# Design review: a nanobody against a DUF2171 domain-containing protein

Target, a DUF2171 domain-containing protein from Oxalobacteraceae: MIDYSKGRYIVKTLDGGYIGQIDEDEFVRNGVSLFYRIDGDEFYEAGGRLIGHIKDAVVRTSSGEAKFTIEAE

Starting nanobody, 122 residues: QVQLQESGGGSVQPGGSLTLSCAASGYESYIAQTGWFRQAPGKENEGVAAIFRKGRAPTYADSVKGRFTISRDNAKDTVYLRMNSLKPEDTAIYYCASYVLGKRNRPLLKYWGQGTQVTVSS

This is the structural model for those sequences.
């Protein structure tokens, strides 16, 4: 399992829209704002709600919907 | 429960400088980052600068790059925004905000200060 908190990554929507950056910690940021948090393979929104799990560089909800991709920077 | 107190606002002429302070209190919290935001009359809130818990370089809005510097004094639990070369368009209420990881379920909570006015006019 890749630890995405240990590198530099870009989080995007499936159609390539920029969401934010992971940069050597557990947070997904866009500019001065913090939007998501990673804990192991779990991907959380700011309010603490689990969005889904990271598998093969894709964040998927419990229903299997792909929400985001995570790409090396 | 993090409490944030801003200070250092005031009036200056264009080209002037001010330094804002954001003092944090509350010791049961993990502060992931602290930032400055501003709101001018009739405009939406704008993120200005952020400083992070880990040792990455701060982030700035394009409109303030090269003029504003964010820094932190961990001994005083205080974050600073040094604002140089101020312009009338920098006039706003400036708020500091901290993103804090809560306990249980790890919600990412955002706490705001009360704001400090910065006015840049002739």
């Amino acid at each position: 399992m890749i630890d995405y908190s240990k590198g530099r990554y870009i989080v995007k929507t499936l159609d390539g829209g920029y969401i934010g950056q992971i940069d050597e910690d557990e947070f997904v940021r866009n500019g001065v704002s913090l939007f998501y948090r990673i804990d192991g393979d779990e991907f959380y929104e700011a309010g603490g709600r689990l969005i889904g799990h990271i598998k093969d560089a894709v964040v998927r909800t419990s229903s299997g919907e792909a929400k985001f991709t995570i790409e090396a920077e | 429960q993090v409490q944030l107190q801003e200070s250092g606002g005031g009036s200056v002429q264009p080209g002037g400088s001010l330094t804002l302070s954001c003092a944090a209190s509350g010791y049961e919290s993990y502060i992931a980052q602290t930032g400055w935001f501003r709101q001018a009359p009739g405009k939406e809130n704008e993120g200005v600068a952020a400083i992070f818990r880990k040792g990455r370089a701060p982030t700035y809005a394009d409109s303030v790059k090269g003029r504003f510097t964010i820094s932190r004094d961990n001994a005083k639990d205080t974050v600073y925004l040094r604002m140089n070369s101020l312009k009338p368009e920098d006039t706003a209420i400036y708020y500091c905000a901290s993103y804090v990881l809560g306990k249980r379920n790890r919600p990412l909570l955002k706490y705001w200060g009360q704001g400090t006015q910065v006015t840049v006019s002739s």

The site comprised target strand residues D23, F27, R29, S33, L34 and R37, with loop residues E24 to E26, G31, V32 and A46 to G48. It offered an acidic stretch, two arginines and several hydrophobic side chains. The starting nanobody could not be placed on the target with confidence.

All structures and binding effects were computed rather than measured. Numbering is sequential along each chain, and residues belong to the binder unless marked as the target's.

## Design 1: F52R

F52R, compared with the starting design, was predicted to enhance affinity greatly and became the baseline. The new CDR2 arginine formed a salt bridge with target D23, hydrogen-bonded to its backbone and packed against target D23 and R29. Phenylalanine can make neither polar interaction, and together they probably outweighed the nearby positive charge of target R29.

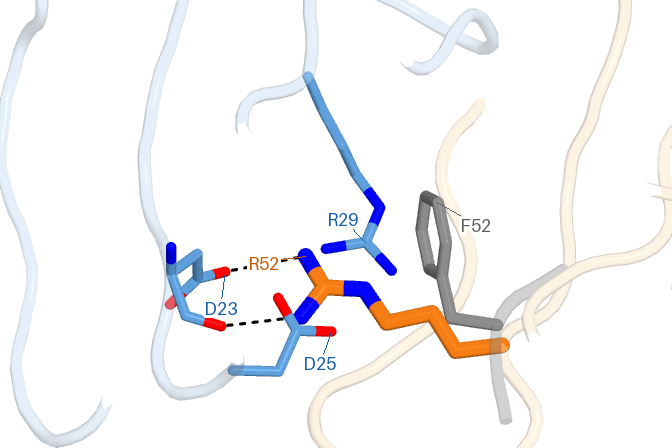
F52R near target D23, D25 and R29, with the old side chain gray, the new one orange and target residues blue. In every panel, a dashed line is a polar contact in that particular model; the description keeps to bonds found in a majority of the models.

## Design 2: L101K

L101K appeared detrimental to modelled binding and was dropped. The CDR3 leucine had rested against target F27 and R37, whereas lysine only grazed the latter. Lost packing, with a positive charge placed near an arginine, was the likely cost.

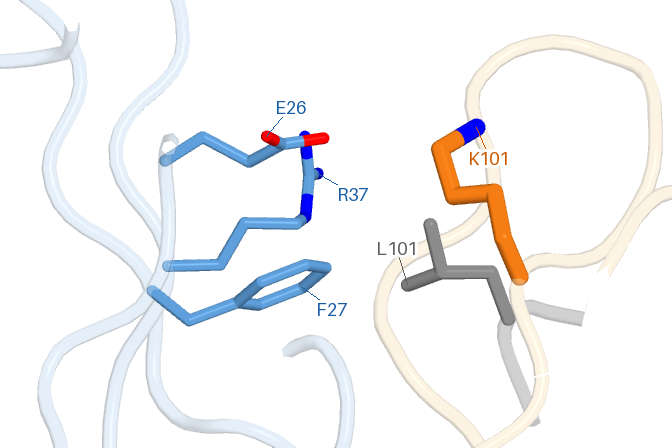
L101K beside target E26, F27 and R37.

## Design 3: R52D

R52D rendered the binder far less potent than the baseline in the prediction, so arginine stayed. Aspartate gave up the contacts with target D23 and sat near the like charge of target D25, suggesting that this acidic stretch disfavors another acid. R56 also lost its salt bridge to target D23, and a new hydrogen bond from Y30 to target E26 did not compensate.

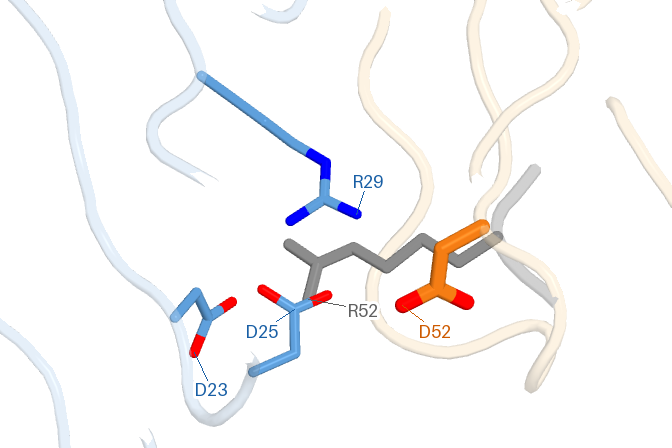
R52D with target D23, D25 and R29.

## Design 4: L108K

L108K was predicted to reduce affinity sharply and was rejected. This CDR3 leucine had packed against target F27, L34 and A46, sharing a backbone hydrogen bond with the last. Lysine merely brushed target A46 to G48, and Y99 lost its packing against target S33. The hydrophobic patch probably accommodated a charge poorly.

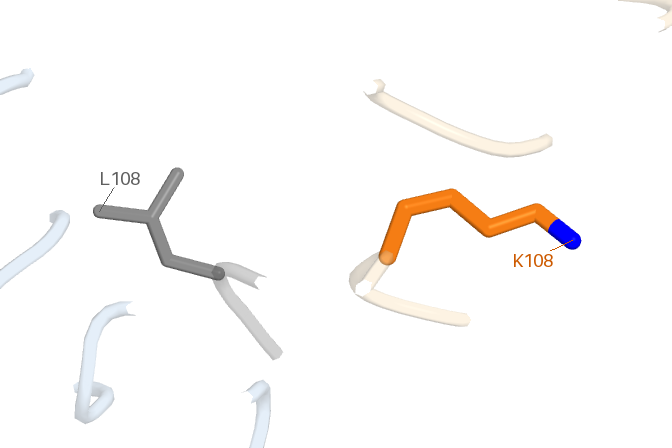
L108K, with the old binder laid onto the new pose.

## Design 5: Y99W and K103R

Y99W with K103R appeared inconsequential for computed binding, and neither was kept. Tryptophan reproduced tyrosine's packing against target S33 and L34 and its hydrogen bond to the latter's backbone, as might be expected of another aromatic donor. Neither residue at 103 held a steady contact, while R106 gained a backbone hydrogen bond to target R37.

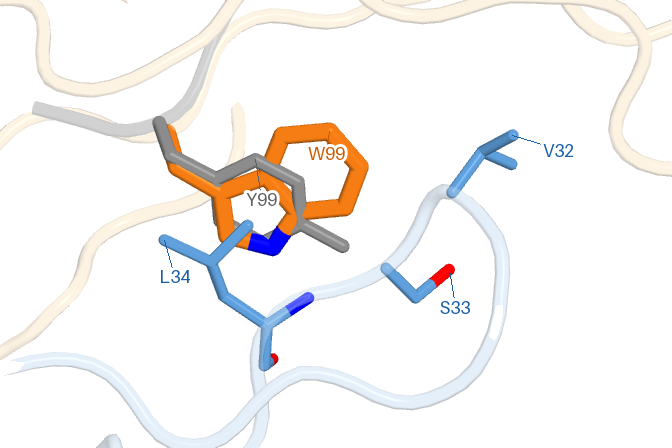
Y99W alongside target V32, S33 and L34.

## Design 6: A50I and L108E

A50I with L108E left the binder far less potent in the prediction, and both were discarded. A50 had packed against target V32, and L108 against the hydrophobic patch, but the mutant could not be positioned reliably. A charge at 108 was a plausible cause, given design 4, though crowding by isoleucine could also have contributed.

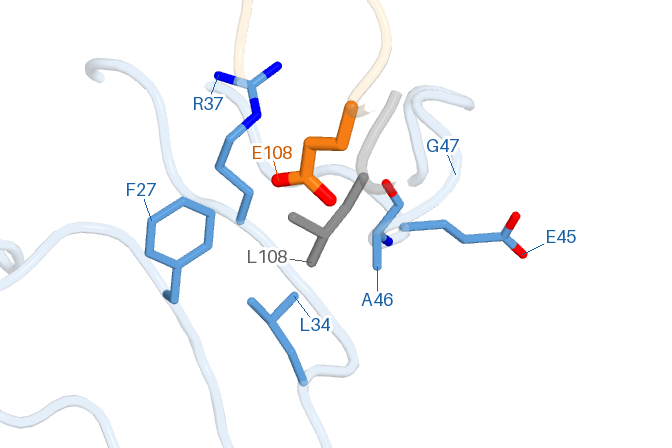
L108E with target F27, L34, R37 and E45 to G47.

## Design 7: T59Q

T59Q was predicted to reduce affinity, so threonine remained. In CDR2 it had packed against target G31, while glutamine only skimmed target R29, G31 and V32. The salt bridge from R56 to target D23 also disappeared. A short side chain may fit better against this glycine-containing loop.

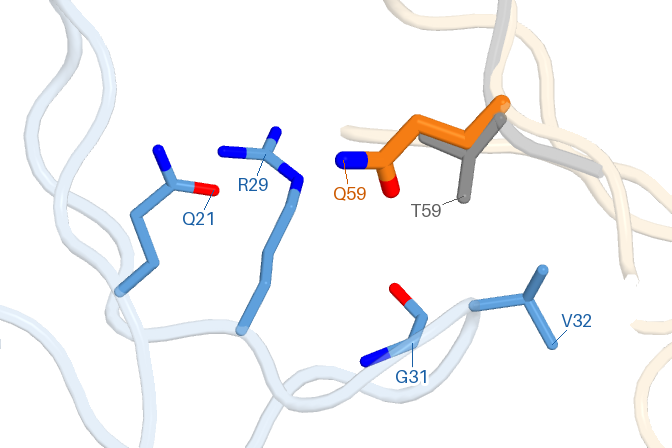
T59Q near target Q21, R29, G31 and V32.

## Design 8: R56G and N105T

R56G with N105T appeared detrimental to predicted binding, and the baseline stood. Glycine removed the packing and salt bridge with target D23, along with a close approach to the like-charged target R8. Threonine lost N105's faint contacts with target R37 and G48. The salt bridge seemed the larger loss, but neither mutation was tested alone.

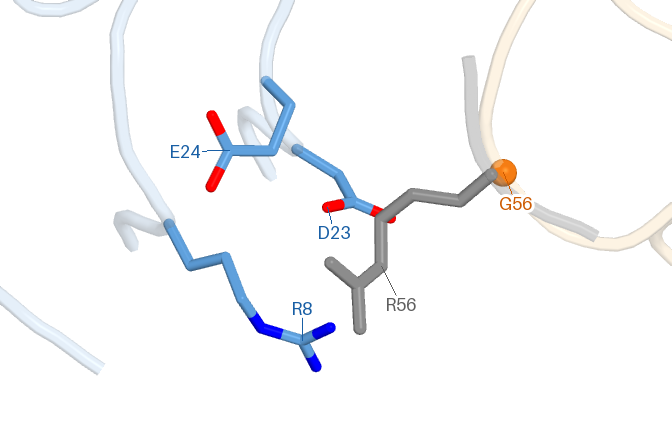
R56G beside target R8, D23 and E24.

## Design 9: Y99L

Y99L was expected to render the binder far less potent and was not adopted. Leucine still packed against target L34, but lost both the hydrogen bond to its backbone and the contact with target S33. Since tryptophan had preserved both, this position seemed to need a large ring bearing a hydrogen-bond donor.

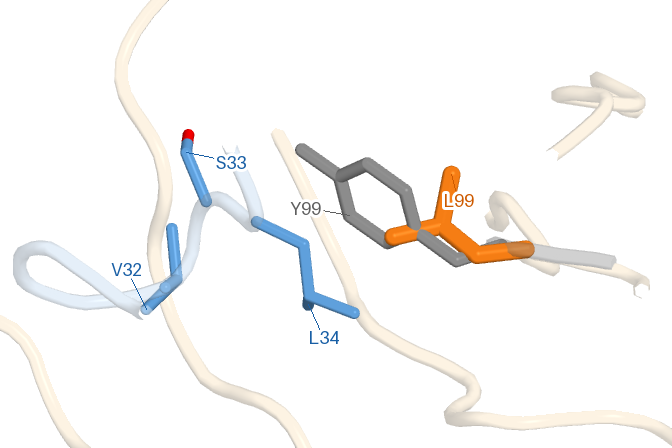
Y99L with target V32, S33 and L34.

## Design 10: A32L and R56K

A32L with R56K was predicted to reduce affinity greatly, and neither was retained. Leucine in CDR1 touched target F27, as alanine had, while lysine formed a salt bridge with target E24 instead of D23. N105 and R106 gained contacts with target R37 and G48, respectively, but L108 came away from target F27 and L34. Either the added bulk or the shifted salt bridge could have disturbed that packing.

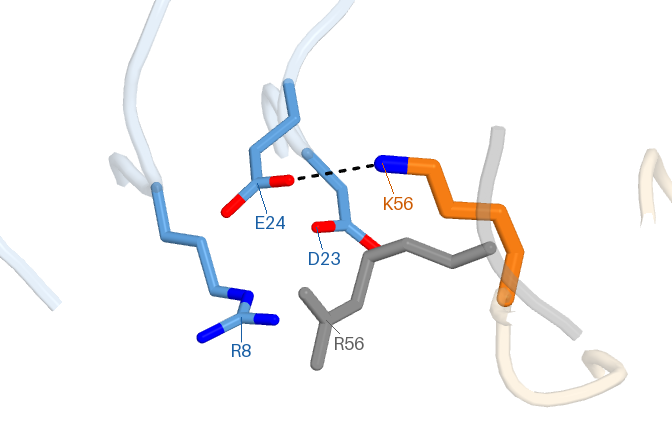
R56K near target R8, D23 and E24.

## Design 11: A32V and Q33D

A32V with Q33D appeared beneficial to modelled binding, and both entered the baseline. Valine kept alanine's contact with target F27 and also reached target L34. Aspartate traded glutamine's hydrogen bonds to target R29 and the target V32 backbone for a salt bridge with that arginine, while still packing against target L34. Fuller packing and charge pairing were both plausible contributors, but could not be separated.

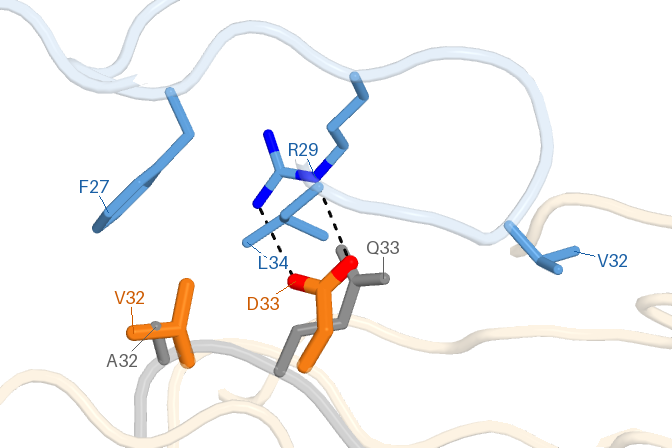
Q33D and A32V with target F27, R29, V32 and L34.

## Design 12: P107I

P107I made the binder more potent in the prediction and was carried forward. Proline had packed against target G47, whereas isoleucine covered target G48 as well. L108's backbone hydrogen bond moved from target A46 to G47, L101 picked up packing against target R37, and R52 lost a salt bridge to target D25. A larger, less constrained residue may have let CDR3 settle against the glycine loop.

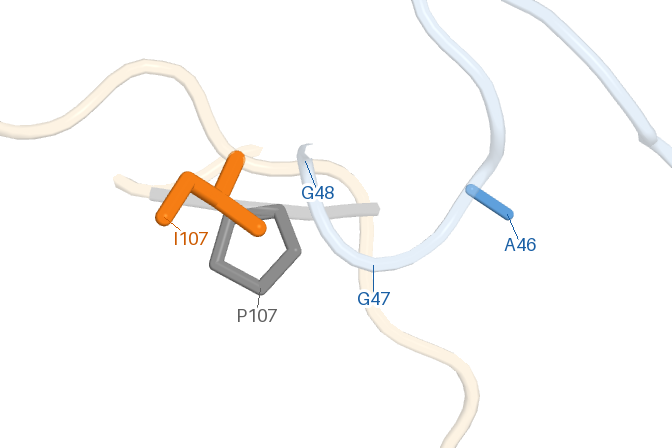
P107I beside target A46, G47 and G48.

## Design 13: Y99W and L109S

Y99W with L109S was predicted to preserve affinity, leaving the baseline unchanged. Tryptophan again matched tyrosine's contacts with target S33 and L34. Serine lost only L109's marginal contact with target G47, which had probably contributed little.

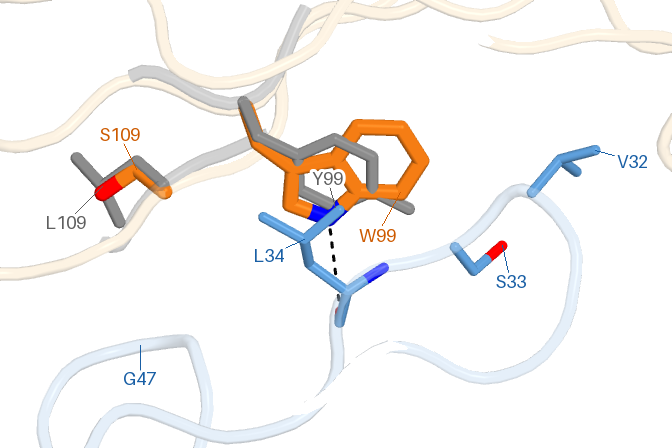
Y99W and L109S with target V32, S33, L34 and G47.

## Design 14: I107N

I107N appeared detrimental to computed binding, so isoleucine stayed. Asparagine retained packing against target G47 but not G48, much as proline had. Both comparisons suggested a benefit from a nonpolar side chain able to span the two glycines.

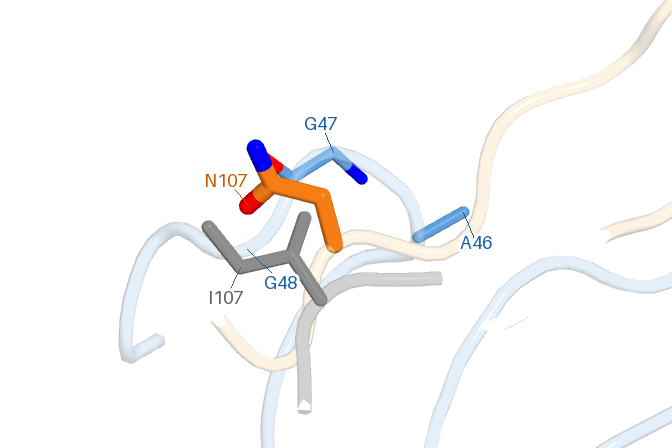
I107N near target A46, G47 and G48.

## Design 15: L101E

L101E was expected to render the binder less potent and was dropped. Glutamate lost leucine's packing against target R37 and, instead of pairing with that arginine, lay near the like charge of target E26. Despite gains at R52, R106 and L108, binder V32 and D33 lost packing against target L34, as did I107 against target G48. With lysine also disfavored, this mixed-charge surface seemed to prefer a nonpolar partner.

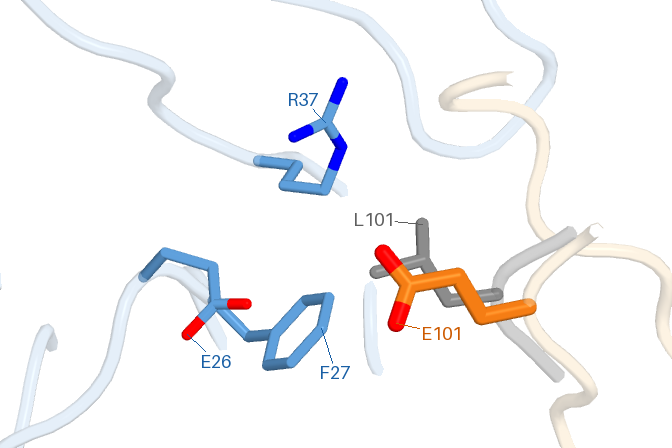
L101E with target E26, F27 and R37.

## Design 16: K54R and Y99W

K54R with Y99W was predicted to preserve affinity, and the baseline was retained. Neither residue at CDR2 position 54 engaged the target steadily, and tryptophan once more supplied tyrosine's packing and hydrogen bond.

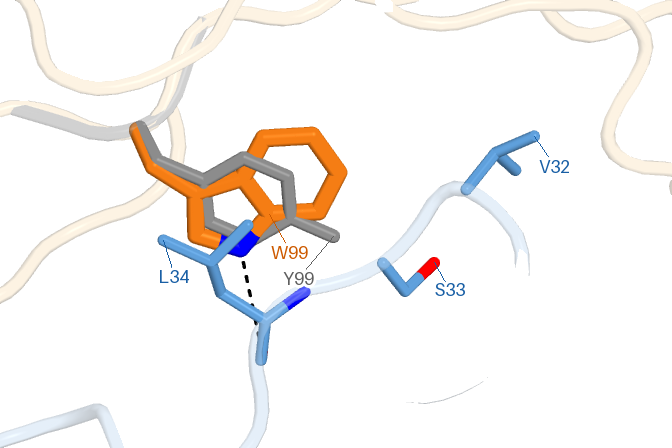
Y99W beside target V32, S33 and L34.

## Design 17: K54R

K54R alone appeared inconsequential for modelled binding and was not kept. Like lysine, arginine found no lasting partner on the target. This implied that Y99W had also been roughly neutral in design 16.

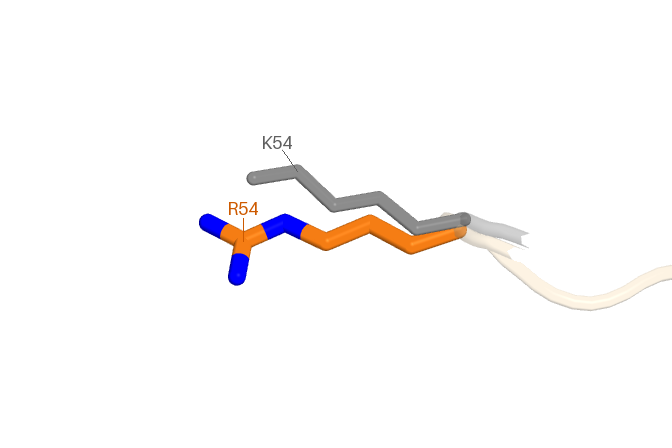
Close-up of K54R in the binder.

## Design 18: L101P

L101P rendered the binder far less potent in the prediction and was rejected. Proline lost the packing against target R37, R106 lost its backbone hydrogen bond to that residue, and I107 left target G48. L108's hydrogen bond reverted from target G47 to A46, while R106 gained contact with target Y44. Such widespread changes suggested that proline had reshaped CDR3.

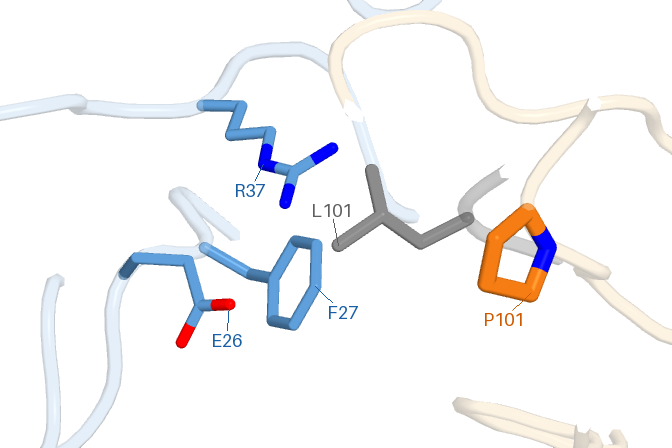
L101P near target E26, F27 and R37.

## The best design and what the target favors

Design 12 was the best overall, carrying A32V, Q33D, F52R and P107I. It had a confidently modelled interface and was predicted to bind far better than the start.

Final sequence: QVQLQESGGGSVQPGGSLTLSCAASGYESYIVDTGWFRQAPGKENEGVAAIRRKGRAPTYADSVKGRFTISRDNAKDTVYLRMNSLKPEDTAIYYCASYVLGKRNRILLKYWGQGTQVTVSS

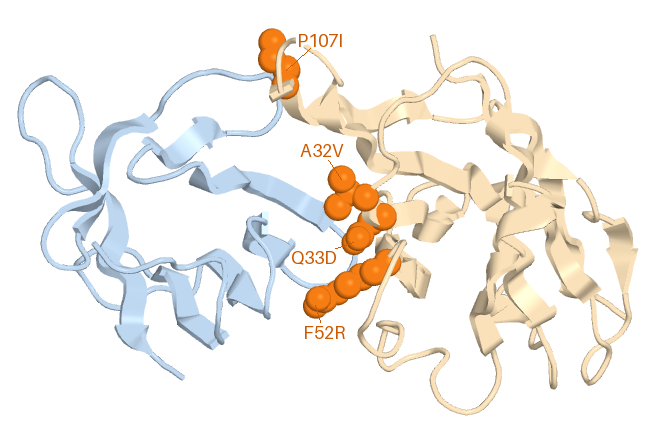
The final complex, with the target pale blue, the binder pale orange and side chains that differ from the start as orange spheres.

The predictions favored complementary charge at target D23 and R29. Arginine at 52 had the clearest support, while R56, also paired with target D23, and D33, paired with target R29, were assessed only through double mutations.

They also favored nonpolar cover for target F27 and L34 from L108 and binder V32, with L101 against target R37, I107 across target G47 and G48, and compact T59 against target G31. Position 99 suited an aromatic hydrogen-bond donor, either tyrosine or tryptophan. Framework F37, never varied, joined A50 in packing against target V32. Positions 54, 103 and 109 tolerated the substitutions tried.

The predictions argued against an acid at 52, a charge at 101 or 108, proline at 101, leucine at 99, glutamine at 59 and asparagine at 107. Leucine at 32 and isoleucine at 50 remained suspect, although neither was tested alone.